Side-chain replacements in a minibinder against a Sphingomonas PqqD family protein

Target sequence: MSDKVYRASEGVIFSEVEGETILLDTDSDKAFGLDAVAAHIWGLLQGDGKTRAQLIDAITQFYAVDRQLAGNDLDTLLDHLVDKKLVVCQLS

Starting binder sequence: MSEDYFQFEFSLSENAKTPEEIKEKLLEGLKKALPRFSKRIQKKMIKVIDKMAKILFEKRRRRR

Predicted structure:
């Protein structure tokens, strides 16, 4: 079983405003606003992307929360981002 | 219950052809969300959408 890697979709441009992020998906012509937590995760998904385990590691280092809580919240957020096509999930 | 990682979500019209028109449509979409932010943040968001409108214009031009 290969690890899944999550990364930001190619056609989404973004800018940060005071810890929040405005996204503009140039393929769907939709604009989105992310809160501070989602914006932080969005930043982690730039470039080569990250596995779920790598994202949980980053979250627990930054927010001082346990791994189970981080994983539950992360799964909910990733499901939303993938559903809106802002993030893609790829086998590595 | 409302758990929401998204402060806003809206679609832009493809009829907006120039950077100025795209910026105007972004402002229209943001109007519902702007009041929840401080005046300082609102000003920063308006500057950000000016830059984003130029980027979208360039990308739409490339698609043609």
């Amino acid at each position: 079983m290969s690890d899944k890697v999550y990364r930001a979709s190619e056609g989404v441009i973004f800018s940060e405003v005071e810890g929040e992020t405005i996204l503009l998906d140039t393929d769907s012509d939709k604009a989105f606003g992310l809160d501070a937590v989602a914006a932080h995760i969005w930043g982690l998904l730039q470039g080569d992307g990250k596995t779920r385990a790598q994202l949980i590691d980053a979250i627990t280092q930054f927010y001082a929360v346990d791994r189970q809580l981080a994983g539950n919240d992360l799964d909910t957020l990733l499901d939303h981002l993938v559903d809106k096509k802002l993030v893609v999930c790829q086998l590595s | 219950m409302s758990e929401d990682y998204f402060q806003f979500e809206f679609s832009l019209s493809e009829n907006a052809k120039t950077p100025e028109e795209i910026k105007e449509k972004l402002l229209e979409g943001l109007k519902k969300a702007l009041p929840r932010f401080s005046k300082r943040i609102q000003k920063k968001m308006i500057k950000v959408i000016d830059k984003m409108a130029k980027i979208l214009f360039e990308k739409r031009r490339r698609r043609r």

The target is a PqqD family protein from an unclassified Sphingomonas. A strand of the 64-residue binder pairs with its backbone from Asp29 to Gly33, while the preceding binder loop rests against target helices at Ala38, Leu77, His80 and Leu81. The binder's second helix crosses a nonpolar patch of target Ile13, Val17, Ile22 and Leu24, bordered by the acidic Glu18, Glu20 and Asp29.

All structures and effects on binding are computed, and none has been measured. Each variant carries replacements in the binder and is compared with the working design, the best so far, which is initially the starting sequence.

Glu9 to Leu, Glu14 to Gln and Lys44 to His give a variant that is far inferior by the score. The replacements remove salt bridges from Glu9 to target Lys84 and from Lys44 to target Glu18, along with a repulsion between Glu14 and target Asp29. No reliable bound structure emerges, so the cause cannot be assigned.

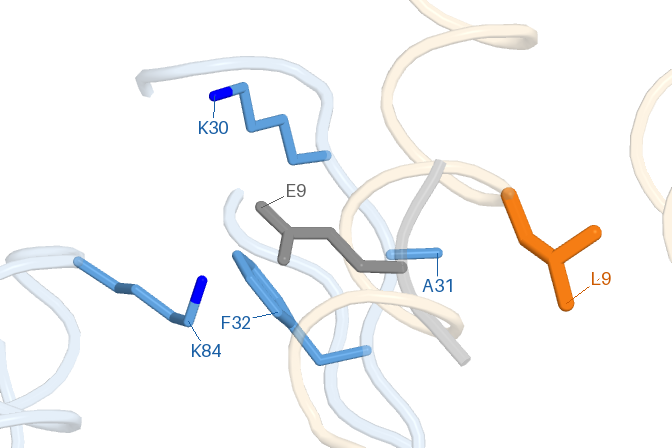
Glu9 to Leu, laid onto the earlier pose near target Phe32 and Lys84, with the old side chain gray, the new one orange and target residues blue. Each close-up shows one of several predicted models, with close polar atoms joined by dashes; the text follows the consensus of the predictions, so the two can differ.

Asp4 to Glu, Ser11 to Gly, Lys44 to Leu and Leu56 to Thr are strongly disfavored by the calculation. Asp4 and Ser11 only graze the target, but Lys44 pairs with target Glu18, and Leu56 covers target Leu24 and Thr26. The variant cannot be placed with confidence; lost charge pairing, reduced nonpolar cover and a more flexible strand are all possible causes.

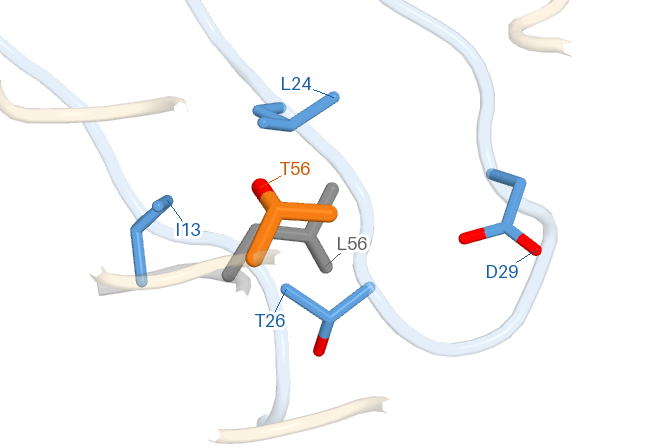
Leu56 to Thr, with target Ile13, Leu24, Thr26 and Asp29.

With Tyr5 to Phe and Phe8 to Val, the variant is expected to be a much weaker binder. Tyr5 hydrogen-bonds to the backbone of target Asp73, and Phe8 lies against target Ile22, Ala31, Phe32 and Gly33. The new arrangement is uncertain, but phenylalanine lacks the tyrosine hydroxyl, and valine is probably too short to replace the ring at position 8.

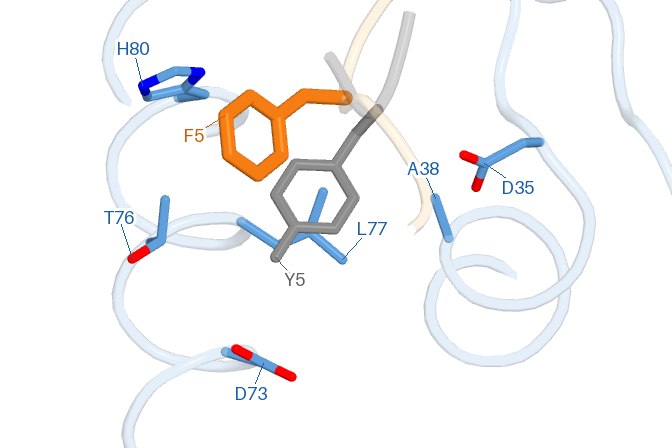
Tyr5 to Phe, with target Ala38, Asp73 and Leu77.

The calculation heavily disfavors Glu9 to Phe combined with Arg60 to Asn. Both replacements remove a salt bridge, to target Lys84 and Asp29 respectively. Without a dependable model of the complex, their contributions cannot be separated.

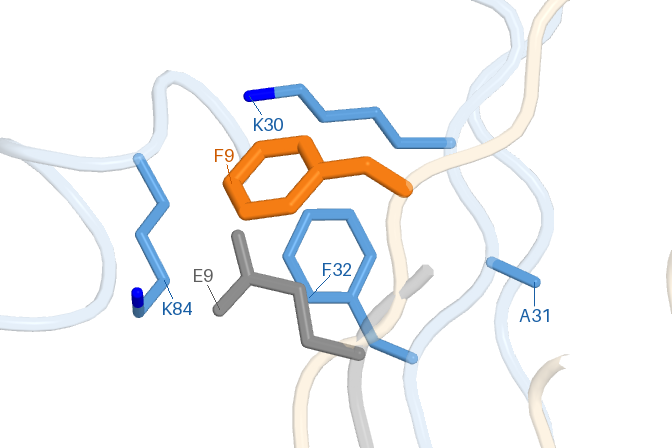
Glu9 to Phe, laid onto the earlier pose near target Phe32 and Lys84.

A variant carrying Phe8 to Leu, Glu9 to Ser, Phe37 to Tyr and Met52 to Leu is far inferior by the score. In the working design, Phe8 and Met52 both reach target Ile22, Glu9 meets target Phe32 and Lys84, and Phe37 lies on target Glu20. The changes span much of the interface and leave the binding mode unresolved, so none can be blamed alone.

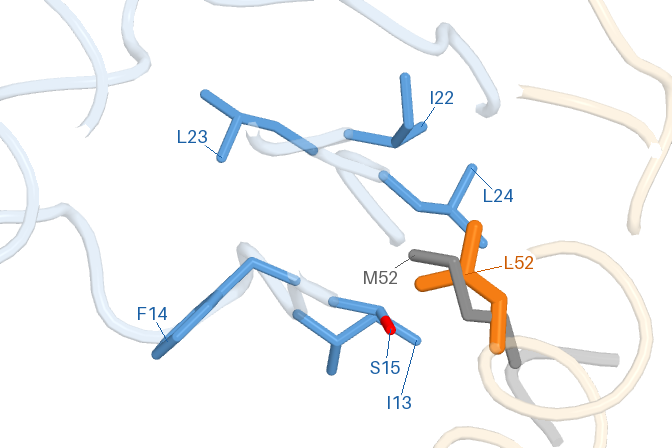
Met52 to Leu, with target Ile13, Phe14, Ile22 and Leu24.

Val48 to Ala with Met52 to Leu is superior by the score and becomes the working design. Val48 rests on target Ser15 and Val17, which alanine only brushes. Leu52 keeps the methionine's contacts with target Ile13, Phe14 and Ile22 and trades Leu23 and Leu24 for Ser15, while binder Phe8 loses target Ala31. The contacts do not obviously explain the gain, although alanine suits a helix better than valine and leucine has less flexibility to lose than methionine. Leu52 is thus unlikely to account for the preceding loss by itself.

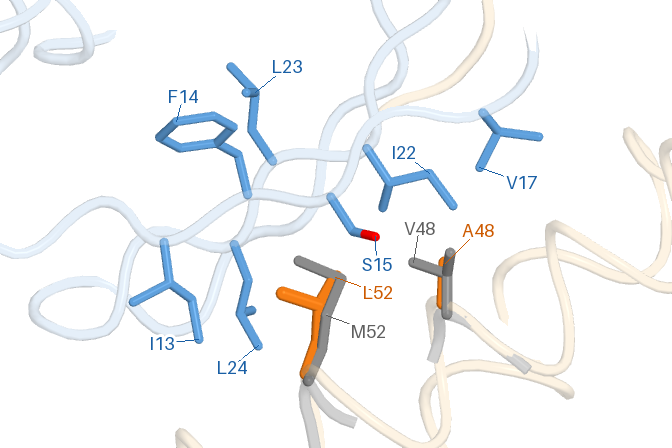
Met52 to Leu and Val48 to Ala, with target Ile13, Ser15, Val17 and Ile22.

Leu12 to Lys, Arg40 to Lys and Ala48 to Arg are expected to make a much weaker binder. Leu12 now touches target Leu24, Arg40 pairs with target Glu18, and Ala48 faces target Val17 and Ile22. No trustworthy pose results, plausibly because long charged side chains at positions 12 and 48 are costly to bury against nonpolar surface.

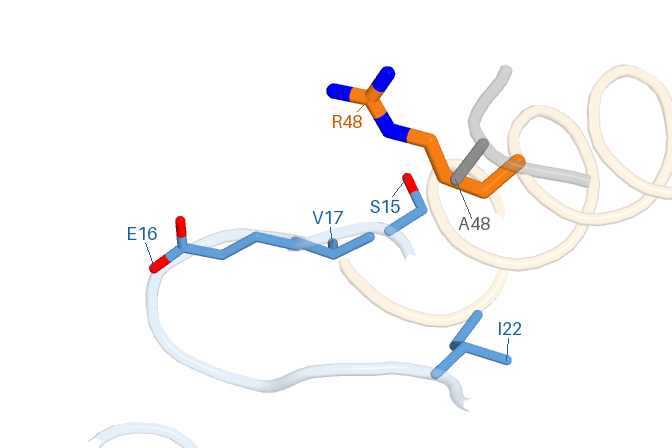
Ala48 to Arg, with target Ser15, Val17 and Ile22.

Asp4 to Lys, Gln7 to Asn, Leu12 to Ile and Ile41 to Thr are favored by the calculation, and all are carried forward. Position 4 changes from an acid near target Asp35 to a base near target Asp73, which may improve charge complementarity despite slight contact. Asn7 keeps the hydrogen bonds to target Glu20 and Gly33 but leaves Asp35. Ile12, a good strand former, preserves the contact with target Leu24 and the backbone bond to Asp29. Thr41 stays against target Glu18, and Phe8 regains target Ala31. No single replacement can be credited.

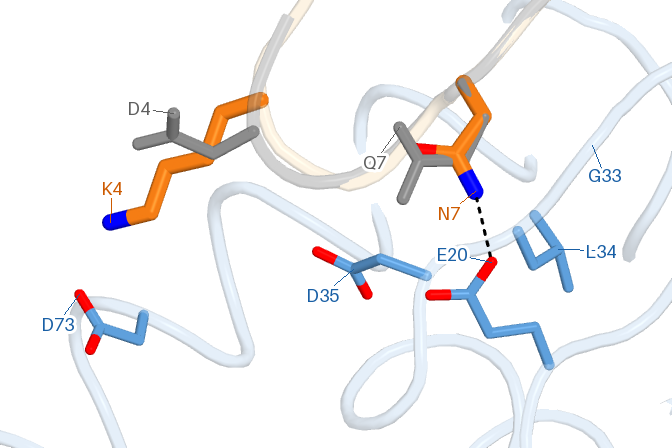
Gln7 to Asn and Asp4 to Lys, with target Glu20, Gly33, Asp35 and Asp73.

Tyr5 to Phe with Met45 to Phe leaves the score essentially unchanged, and neither is kept. Phe5 loses the hydrogen bond to target Asp73 but lies against that residue, retaining target Ala38, Thr76 and Leu77. Phe45 covers target Val17 and Ile22 just as methionine does. The hydroxyl appears dispensable here, which casts suspicion on Val8 in the earlier pairing with Phe5.

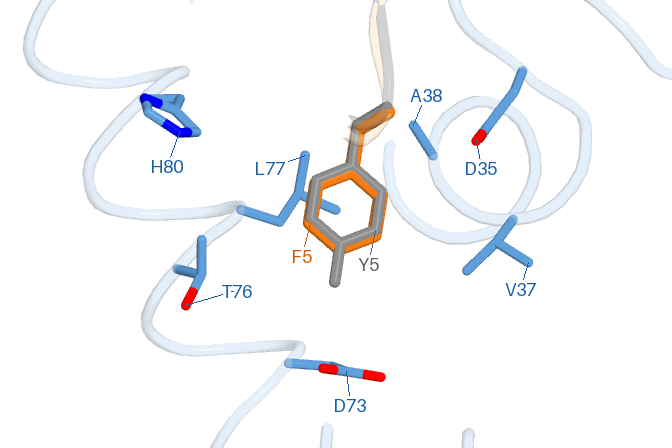
Tyr5 to Phe, with target Ala38, Asp73, Thr76 and Leu77.

The variant with Glu14 to Phe, Leu56 to Glu and Lys59 to Asp is expected to be a weaker binder. Phe14 replaces a repulsion at target Asp29 with packing, and Asp59 gains a hydrogen bond to target Thr26. Glu56, however, puts a carboxylate on target Leu24 and close to Asp29. Adding acids beside a nonpolar patch with an acidic rim probably outweighs the gains.

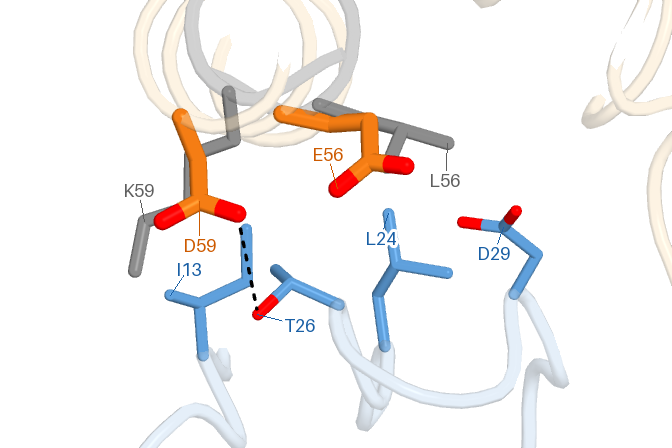
Leu56 to Glu and Lys59 to Asp, with target Leu24, Thr26 and Asp29.

Leu26 to Phe, Ala48 to Thr and Arg60 to Gln are together neither favored nor disfavored, so the working design stands. Binder Leu26 scarcely reaches target Ala31, whereas phenylalanine contacts it along with target Ile22 and Leu24. Thr48 settles on target Val17 and Ile22, and Gln60 reduces the salt bridge with target Asp29 to a hydrogen bond. Added packing and lost charge pairing may cancel, or each may matter little.

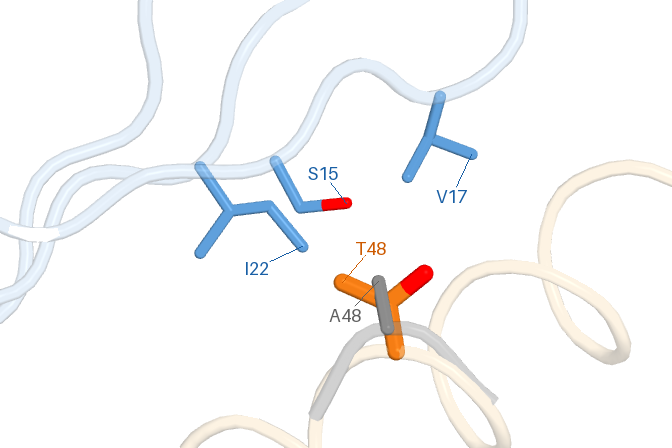
Ala48 to Thr, with target Ser15, Val17 and Ile22.

By the score, Glu9 to Gln with Leu52 to Lys is far inferior. Gln9 stays on target Phe32 and hydrogen-bonds to target Lys84 in place of the salt bridge. Lys52 loses the leucine's contacts with target Ser15 and Ile22 and lies among target Ile13, Phe14 and Leu24. An unpaired charge in these hydrophobic surroundings is the likelier cause, and binder residues 7, 8 and 12 also lose some packing.

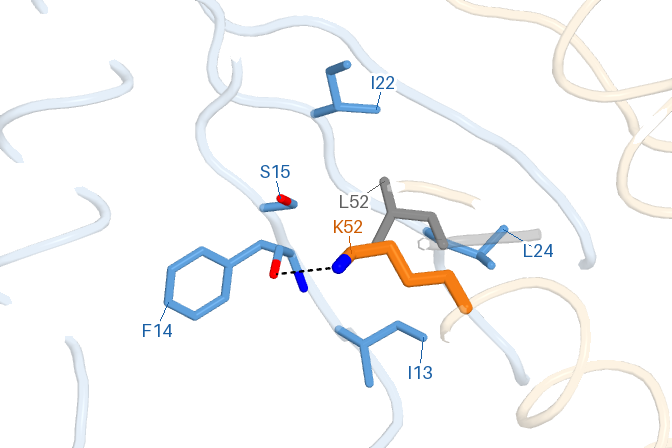
Leu52 to Lys, with target Ile13, Phe14, Ile22 and Leu24.

Phe6 to Asp, Phe8 to Asp and Arg40 to Lys are strongly disfavored by the calculation. Phe6 ordinarily sits among target Phe32, Leu34, His80, Leu81 and Lys84, and Phe8 spans target Ile22 and the paired strand. The variant has no well-defined bound position. Exchanging both rings for short acids probably matters more than Lys40, which retains a charge suited to target Glu18.

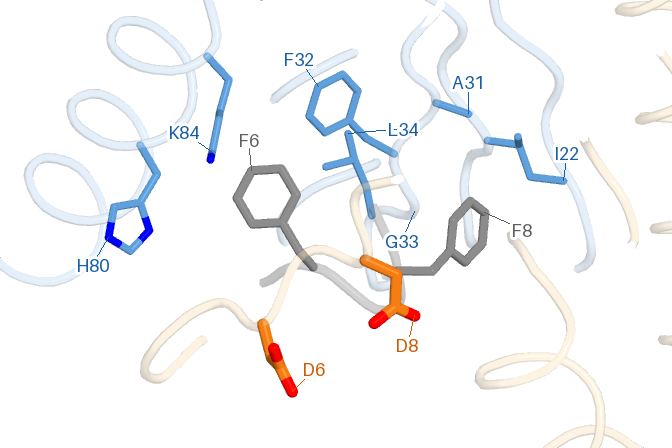
Phe6 to Asp and Phe8 to Asp, with target Ile22, Phe32, Leu34 and His80.

Glu3 to Asp with Tyr5 to Phe is expected to bind about as well as the working design and is not adopted. Glu3 only skims target His80 and Lys84, and Asp3 makes no lasting contact. Phe5 again exchanges the hydrogen bond to target Asp73 for packing while keeping its backbone bond to target Asp35.

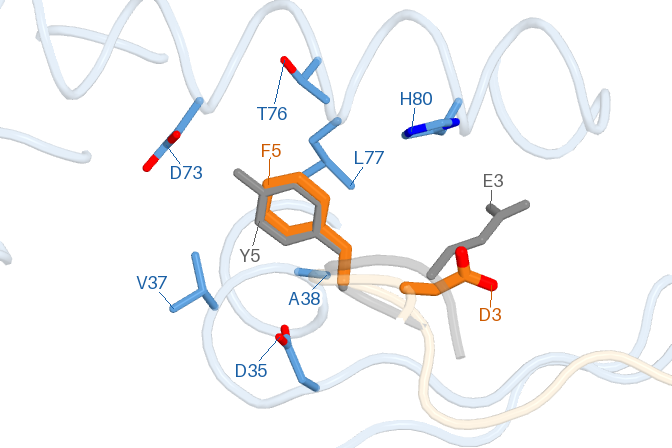
Tyr5 to Phe and Glu3 to Asp, with target Asp35, Asp73, Leu77 and His80.

Phe8 to Leu, Leu26 to Arg and Lys59 to Asn yield a variant far inferior by the score. Leu8 keeps the backbone bond to target Gly33 but no longer reaches target Ile22 or Ala31. Arg26 makes no stable contact, and Asn59 gives up target Thr26. Binder Tyr5 and Arg63 also lose hydrogen bonds to target Asp73 and Thr26. The result fits a need for the ring at position 8, without isolating it.

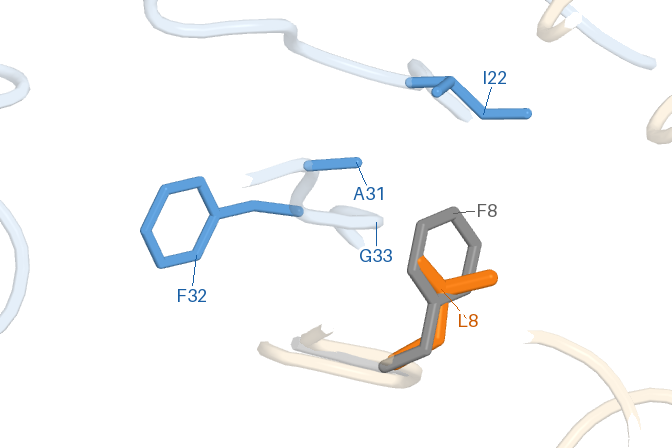
Phe8 to Leu, with target Ile22, Ala31, Phe32 and Gly33.

With Glu9 to Gly, Phe10 to Val and Phe37 to Arg, the variant is expected to be a stronger binder and becomes the working design. Gly9 gives up the salt bridge to target Lys84 and most contact with Phe32, so neither interaction is essential at this position. Val10 loses packing against target Ala31 but keeps the backbone bond to it. Arg37 forms a salt bridge with target Glu20, where phenylalanine merely rested, and binder Met45 and Ile49 gain contacts with target Glu20 and Ile22 respectively. The new charge pair is a plausible, untested source of the gain.

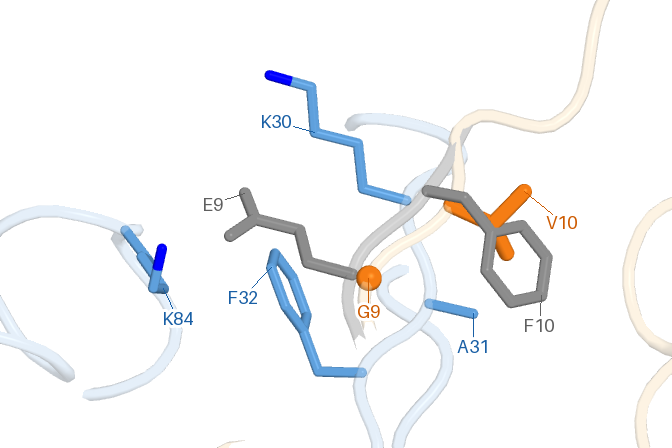
Phe10 to Val and Glu9 to Gly, with target Ala31, Phe32 and Lys84.

The calculation is roughly indifferent to Ser2 to Pro, Tyr5 to Phe and Glu24 to Asn, which are not retained. Binder positions 2 and 24 make no persistent target contact before or after. Phe5 loses target Val37 and the hydrogen bond to Asp73, but lies against target Asp73 and Thr76 in the same site.

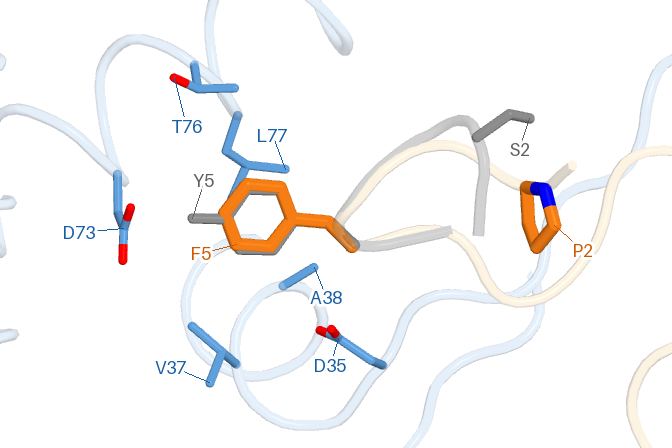
Tyr5 to Phe and Ser2 to Pro, with target Val37, Ala38, Asp73 and Leu77.

Glu3 to Asp, Tyr5 to Phe and Lys51 to Glu are far inferior by the score. Glu3 now forms a salt bridge with target Lys84, which the shorter Asp3 loses. The loop shifts: Phe5 moves onto target Phe32, Leu34, Leu81 and Leu86, while Phe6 leaves much of that pocket and bonds to the backbone of target Gly33. Position 51 goes from no steady contact to grazing target Ser15. Because Asp3 with Phe5 is neutral in an earlier background, the loss may reflect Glu51 or a greater reliance on Glu3 once Glu9 is gone.

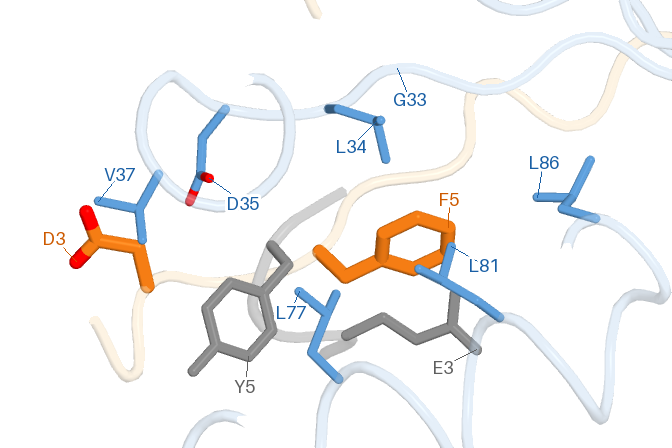
Tyr5 to Phe and Glu3 to Asp, with target Leu34, Asp35, Leu81 and Leu86.

The best design overall combines Asp4 to Lys, Gln7 to Asn, Glu9 to Gly, Phe10 to Val, Leu12 to Ile, Phe37 to Arg, Ile41 to Thr, Val48 to Ala and Met52 to Leu. It is far superior to the start by the score, and its interface is predicted with confidence.

Final binder sequence: MSEKYFNFGVSISENAKTPEEIKEKLLEGLKKALPRRSKRTQKKMIKAIDKLAKILFEKRRRRR

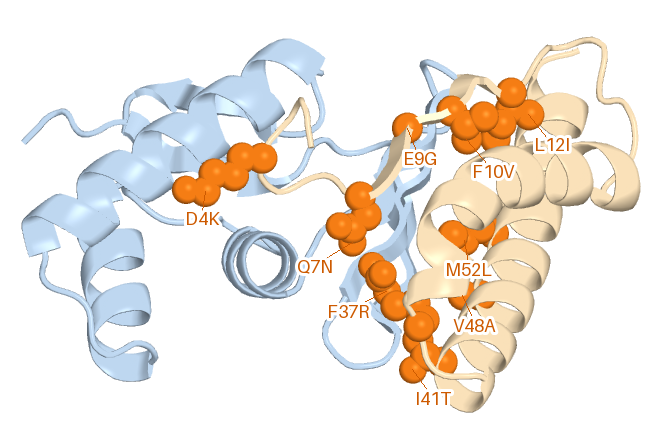
The final complex, with the target pale blue, the binder pale orange and side chains that differ from the start as orange spheres.

Against this target, the predictions favor a binder strand whose positions 7, 8, 10 and 12 pair with the backbone of target Gly33, Ala31 and Asp29, anchored by aromatic rings at binder positions 5, 6 and 8. Position 5 usually accepts phenylalanine as well as tyrosine, while 9 and 10 can be small. On the helix, they favor nonpolar residues at 45, 52 and 56 over the target's hydrophobic patch, with leucine at 52 and a small residue at 48. Basic residues at binder positions 4, 37, 40, 44, 59 and 60 complement target Asp73, Glu20, Glu18, Asp27 and Asp29, and binder Glu3 complements target Lys84. Since every variant combines replacements, these preferences remain inferences. The calculations argue against removing the rings at 6 and 8, placing charges at 12, 48, 52 or 56, and adding acids near target Asp29.